A lone tyrosine, accompanied by phenylalanines, valines and a few charged residues, marks a site made mostly of β-strands on a DUF4242 domain-containing protein from Actinomycetes. This protein is the target for a series of variants of a 67-residue minibinder.

Target sequence: MPLFIVEREYAERVEPYLGAFEGLNEVNATEGVRWLFSFLSLDRRKTYCLYEAPTAEMILSAAAAAGIPADRVVEVVGRVLPTGALEPVV

Starting binder: GTIYIAADPDEIVYFVWVSDDGRDGGLAILDARLGENNVEYNRIVNRVARRAGMSADALRRVVRERA

Modelled complex:
């Protein structure tokens, strides 16, 4: 399954709280994408989310359905090995 | 852990680290436009290379050859 980094820039600081993401989980499941985890910027206005999905379009569709930004969707090109070799995502 | 690389065609390179148990991770974002002589470029490369257990020279090659 391809992996993607989804960059989201919010107009206001993200306020993570218990239960905040229950709706997102349902939308992602319906749209056939899987959210793994996110990194939140220090100013809390930007997230970088790791997703598994068949295509970037499905990630964009899920974001639109959830009402959240998807400013960039960048496909993971591979895994970096300690040798410096680059191997495909499995 | 595993280190993933994603490259924006507009020269932004993302490194994402994920531990084997999925409980720990990290992100480094490299603006490749800074160039290999730039202090911030090399600070990021050195940090990621140390995390990956690889030489900084090998990582610079990965950045140059990203697809």
């Amino acid at each position: 399954m391809p992996l993607f980094i989804v960059e989201r820039e919010y107009a206001e600081r993200v306020e993570p709280y218990l239960g905040a993401f229950e709706g997102l989980n349902e939308v992602n499941a319906t749209e056939g994408v899987r959210w793994l985890f996110s990194f939140l910027s220090l100013d809390r206005r930007k997230t970088y989310c790791l997703y598994e999905a068949p295509t970037a379009e499905m990630i964009l569709s899920a974001a639109a359905a959830a009402g959240i930004p998807a400013d960039r969707v960048v496909e993971v090109v591979g895994r970096v090995l300690p040798t410096g070799a680059l191997e495909p995502v499995v | 852990g595993t280190i993933y690389i994603a490259a924006d065609p507009d020269e932004i390179v993302y490194f994402v680290w994920v531990s084997d148990d999925g409980r720990d991770g990290g992100l480094a974002i490299l603006d490749a436009r800074l160039g290999e002589n730039n202090v911030e470029y090399n600070r990021i490369v050195n940090r990621v290379a140390r995390r990956a257990g690889m030489s900084a020279d090998a990582l610079r090659r990965v950045v140059r050859e990203r697809a």

All structures and binding effects here come from computation, and none has been measured. In the starting model, the binder's first strand pairs with the target's backbone at V77, G78 and V80. Its second and third strands cover target I5, F37, F39 and Y48, while a loop and its second helix meet target V80, P82 and G84. Each mutant is made from, and compared with, the best design so far, called the incumbent.

Consider I3L, in the binder's first strand. Does it raise, lower or preserve predicted binding? It raises it, and the mutant becomes the incumbent. Leucine, like isoleucine, rests against target V80 and hydrogen-bonds to it through the backbone, while binder I5 loses its packing against target V77. Moving the side chain's branch outward may improve the fit, but the contacts do not explain the gain.

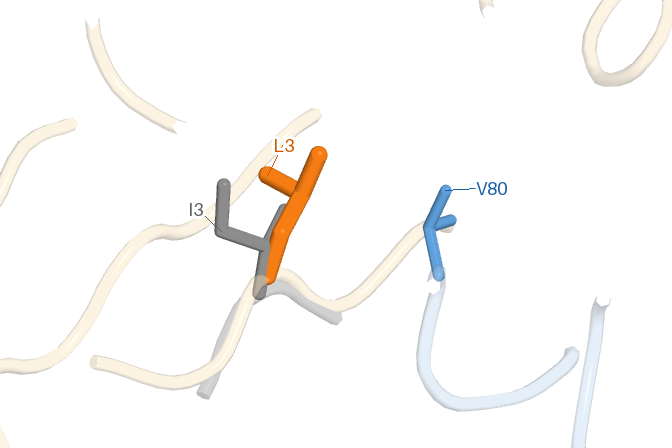
I3L beside target V80, with the old side chain in gray, the new one in orange and the target's residues in blue. Only one of the repeated predictions is pictured each time, with dashes for its possible hydrogen bonds; only those that persist from model to model count as bonds in the text.

Would the Y14F mutant be expected to bind better or worse than the incumbent? Far worse. From the second strand, the tyrosine lies against target I5, Y48 and V74 and hydrogen-bonds to target E7. Phenylalanine keeps the ring but lacks the hydroxyl, and the mutant cannot be placed reliably on the target. A polar tip may suit this spot, where hydrophobic surface meets charged residues.

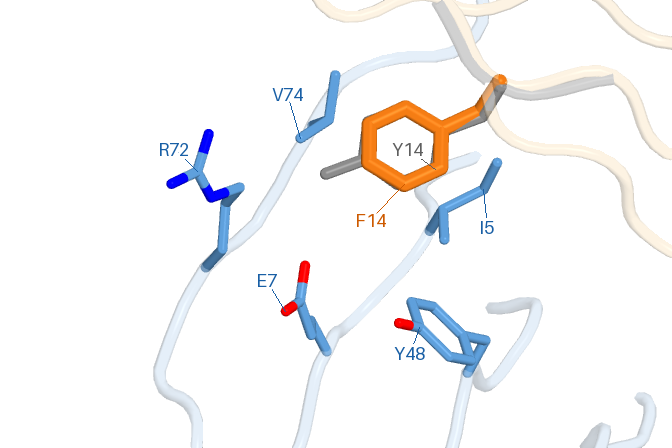
Y14F laid onto the incumbent's pose, with target I5, E7, Y48, R72 and V74.

Evaluate R66V, in the second helix: is the predicted binder better, worse or equivalent? Far better, and V66 is carried forward with L3. The arginine has no consistent partner on the target, whereas valine settles against target V77, plausibly extending the hydrophobic interface. Binder Y14 also loses its hydrogen bond to target E7, so that bond alone is unlikely to explain the preference for tyrosine there.

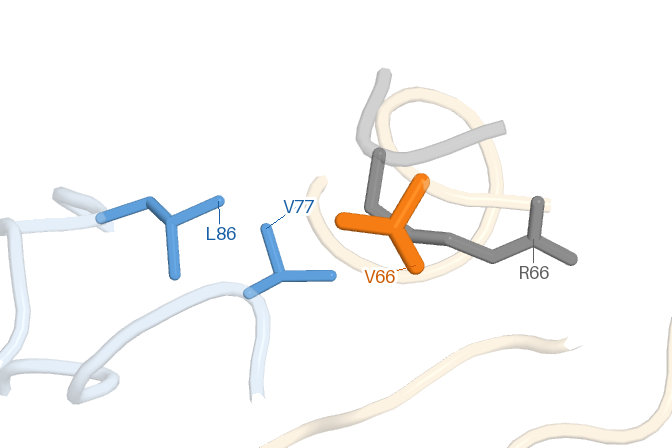
R66V with target V77 and L86.

Consider D8S, in the first strand. Does modelled binding rise, fall or hold? It holds about level, and the incumbent stays. The aspartate's salt bridge with target R72 becomes a hydrogen bond from serine, and contact with target V74 persists. Binder Y14 also regains its bond to target E7. These polar interactions may make up for the lost charge pair.

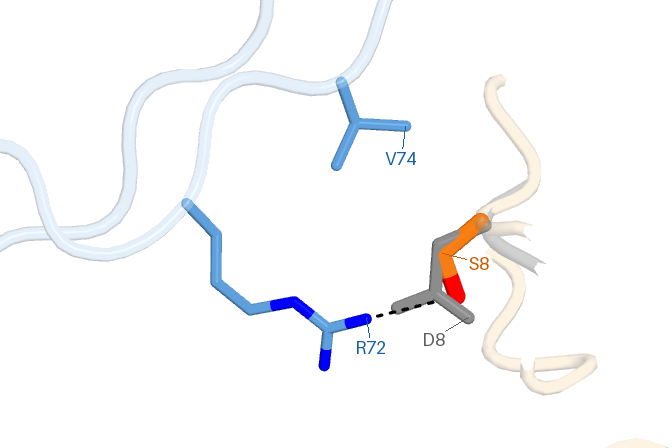
D8S with target R72 and V74.

Would V16I, in the second strand, be predicted to bind better or worse than the incumbent? Neither; it is about the same, so valine remains. In this comparison valine touches target I5 and F39, while isoleucine keeps only F39. Elsewhere, binder Y4 picks up target V89. The extra carbon seems to redistribute the packing without improving it.

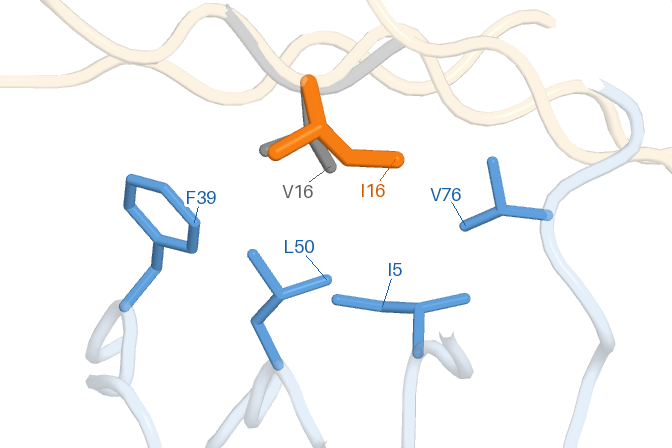
V16I with target I5, F39, L50 and V76.

Evaluate the loop substitution M54I: better, worse or equivalent in predicted binding? Roughly equivalent, and it is not kept. Methionine spans target V80 and P82, but the shorter, branched isoleucine reaches only P82. The loss may matter little because other binder residues also cover target V80.

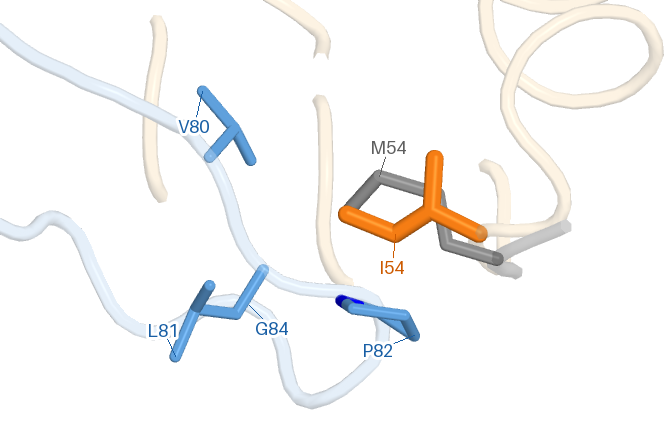
M54I with target V80, L81, P82 and G84.

Consider L3W, in the binder's first strand. Does it strengthen, weaken or preserve computed binding? It roughly preserves it, and leucine stays. Tryptophan gives up the side-chain packing against target V80 but retains the backbone hydrogen bonding. Strand pairing uses main-chain atoms, which may be why so different a side chain is tolerated.

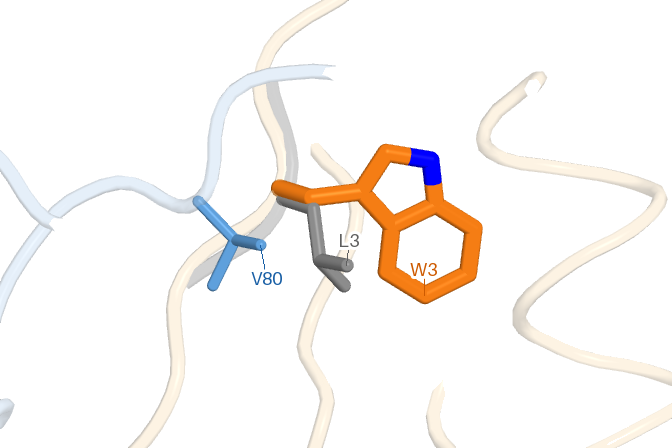
L3W beside target V80.

Would the A58S mutant be expected to bind better or worse? Neither, and the incumbent is unchanged. Alanine and serine at this position in the second helix both merely graze target T83 and G84. The added hydroxyl gains no evident partner, as might be expected at the rim of the interface.

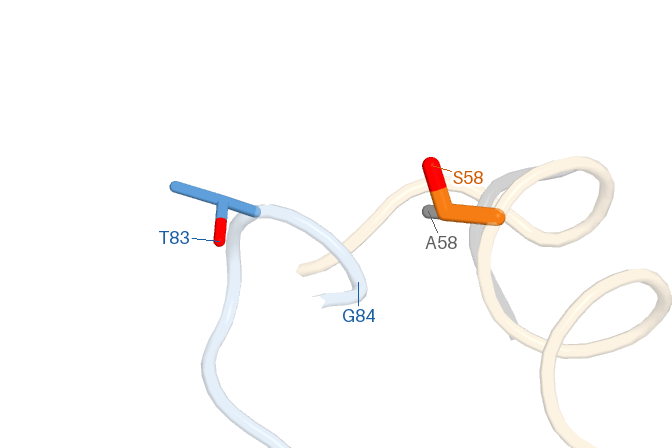
A58S with target T83 and G84.

Evaluate A6L, in the first strand: a better, worse or equivalent binder in the prediction? A far worse one. Alanine tucks its methyl group against target V76, right beside the paired backbones. With leucine, no dependable bound arrangement emerges. A likely reason is that the larger side chain has too little room and holds the strands apart.

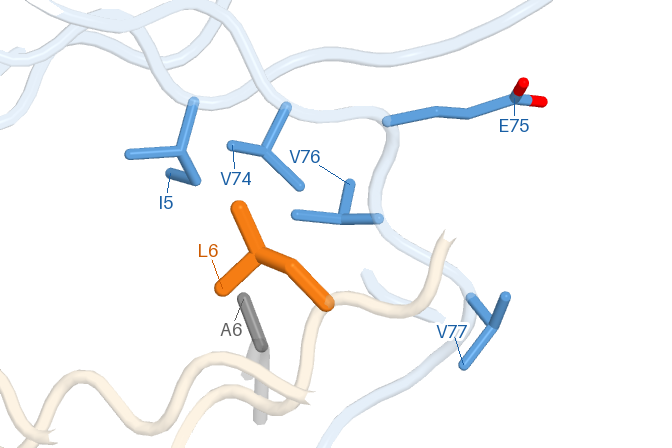
A6L with target I5, V74, E75, V76 and V77.

Consider A6N at the same position. Does it raise, lower or preserve predicted binding? It lowers it sharply, so alanine stays. Asparagine puts a polar amide where the methyl meets target V76, and the binder's placement is again uncertain. Leucine and asparagine differ in polarity but both exceed alanine in size, which suggests that bulk is the shared problem.

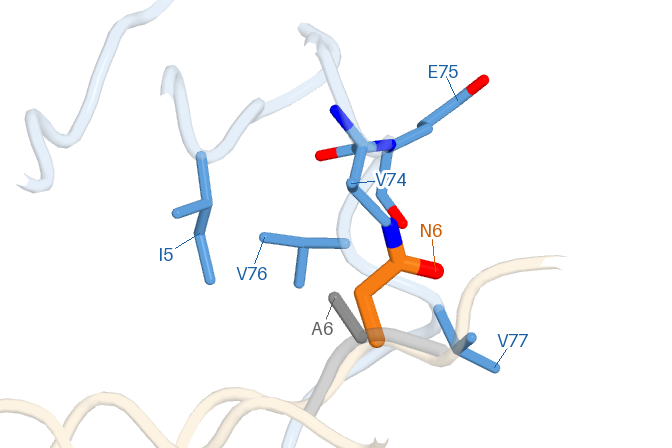
A6N laid onto the incumbent's pose, with target I5 and V74 through V77.

Would G25K, in the third strand, be modelled as binding better or worse than the incumbent? Better, and K25 joins L3 and V66 in the new incumbent. Glycine scarcely reaches target F37 and F39, while lysine lies against both. Although lysine ends in a charge, its stem is hydrocarbon, and that stem probably covers the aromatic rings while the tip stays in water.

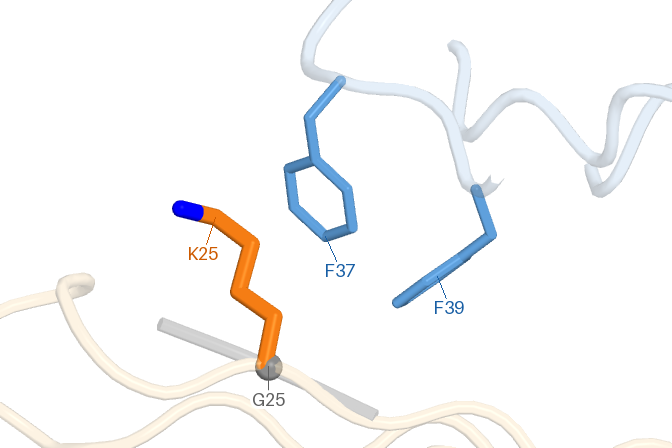
G25K with target F37 and F39.

Evaluate the neighbouring substitution G26Y: is computed binding better, worse or equivalent? About equivalent, and glycine is retained. Despite its size, tyrosine only brushes target F39, just as glycine does. Successive side chains in a strand point to opposite faces, so this ring may be directed away from the surface that binder K25 covers.

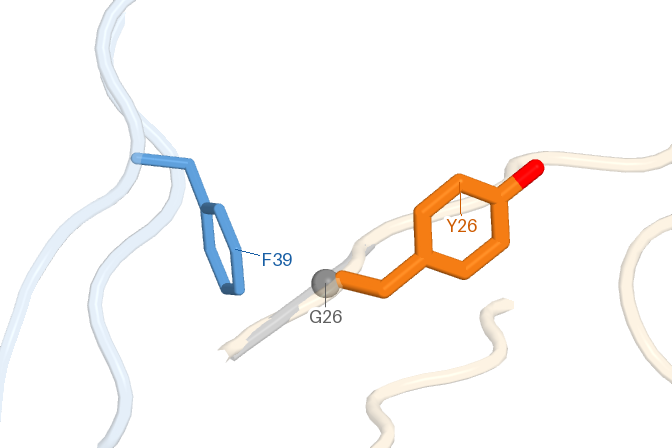
G26Y beside target F39.

Consider D8W, in the first strand. Does expected binding rise, fall or hold? It falls a long way. Aspartate pairs with target R72 and sits against target V74, whereas the tryptophan mutant has no convincing docked position. Since serine is tolerated here, loss of the charge is an unlikely explanation by itself, and crowding by the large indole ring is more plausible.

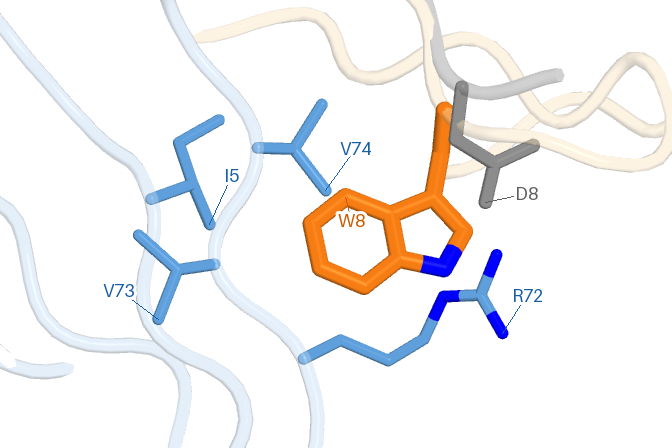
D8W laid onto the incumbent's pose, with target I5, R72, V73 and V74.

Would the Y4Q mutant be predicted to bind better or worse? Much worse. This first-strand tyrosine lies across target L3, V76 and R79, and with glutamine the complex cannot be modelled with confidence. A broad ring can cover both aliphatic side chains and the stem of an arginine, a job that a narrow, polar amide presumably does poorly.

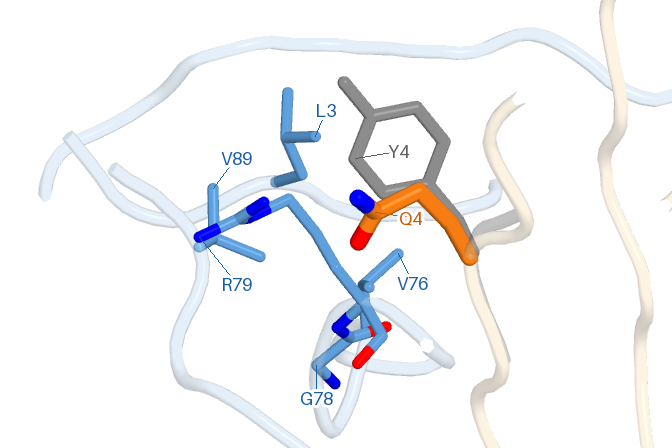
Y4Q laid onto the incumbent's pose, with target L3, V76, G78, R79 and V89.

Evaluate T2S, near the start of the first strand: better, worse or equivalent in modelled binding? Far worse, although only a methyl group is removed. Threonine leans on target R79, while serine makes no lasting contact with the target. Threonine's branched side chain also favors strand conformations, so the substitution may cost both packing and local order.

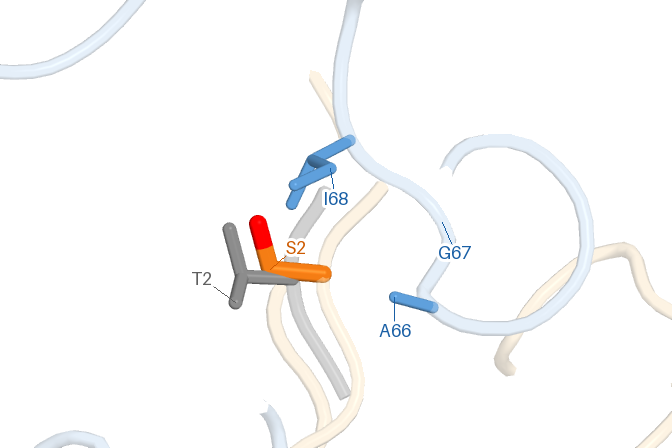
T2S, with the incumbent laid onto the mutant's pose and target A66, G67 and I68 drawn.

Consider D8V. Does it raise, lower or preserve predicted binding? It more or less preserves it, and aspartate stays. Valine keeps the contact with target V74 but cannot form the salt bridge to target R72. Binder D10 also loses its bridge to that arginine, and binder E11 forms one instead. Taken with serine and tryptophan, this suggests that size matters more than charge at position 8, with nearby acids able to stand in.

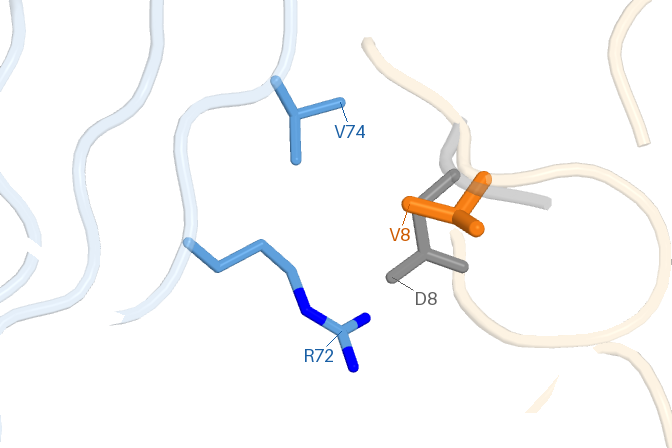
D8V with target R72 and V74.

Would the loop mutant G53F be expected to bind better or worse than the incumbent? Neither; it comes out about level and is not adopted. Glycine only skims target P82, and phenylalanine does no more. A hydrophobic ring apparently adds little when it has no target surface to settle on.

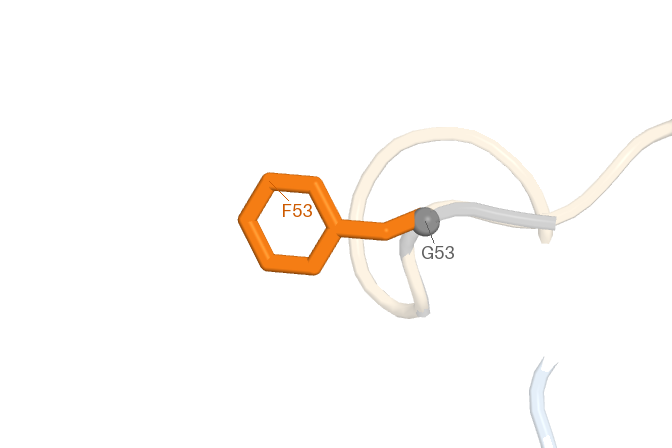
G53F, with no target residue near enough to be drawn.

Evaluate Y4M, in the first strand: is the predicted binder better, worse or equivalent? Far worse, so tyrosine remains. Methionine replaces the ring that covers target L3, V76 and R79 with a flexible hydrophobic chain, and no trustworthy bound structure results. Since glutamine fares similarly, the position seems to need something more than length or hydrophobicity, probably the flat, rigid shape of tyrosine.

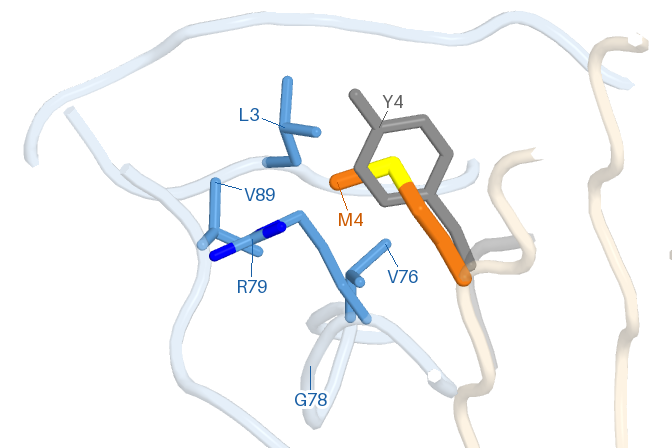
Y4M laid onto the incumbent's pose, with target L3, V76, G78, R79 and V89.

The best design overall carries I3L, R66V and G25K. It is predicted to bind far better than the starting binder, and its interface is modelled with confidence.

Final binder: GTLYIAADPDEIVYFVWVSDDGRDKGLAILDARLGENNVEYNRIVNRVARRAGMSADALRRVVREVA

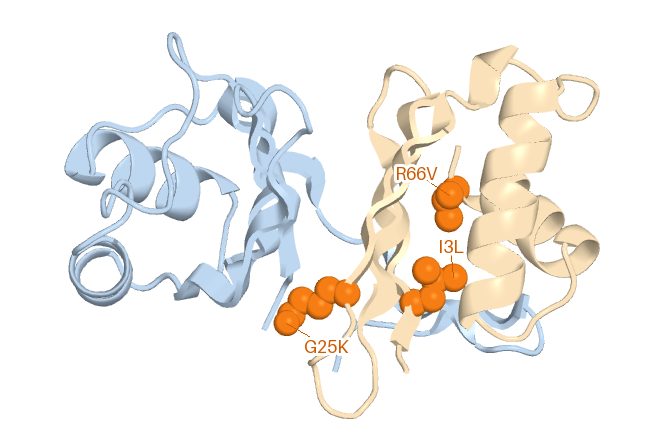
The whole final complex, with the target in pale blue, the binder in pale orange and the side chains that differ from the start as orange spheres.

For this target, the predictions favor a binder whose first strand pairs, through the backbone at positions 3 and 5, with target V77, G78 and V80. Along that strand they prefer threonine at 2 against target R79, leucine over isoleucine at 3, tyrosine at 4 across target L3, V76 and R79, and a small alanine at 6 against target V76. Position 8 accepts compact side chains, whether aspartate, serine or valine, and acidic residues at or near it can pair with target R72.

On the other strands, the favored design keeps tyrosine at 14 against target I5, Y48 and V74. It covers the aromatic patch of target F37, F39 and Y48 with binder V16, V18, L27 and I29, helped by the long side chain of K25. Binder M54 and V62 add nonpolar cover around target V80, and valine at 66 against target V77 brings the largest predicted gain.

The changes to avoid are added bulk at binder position 6, a very large residue at 8, and the loss of either Y4 or Y14 or of T2, where even the conservative Y14F and T2S are costly in the predictions. Substitutions at the marginal positions 26, 53 and 58 make little difference. The predictions favor keeping the close fit of the paired strand and adding side chains where they can actually reach the target's hydrophobic surface.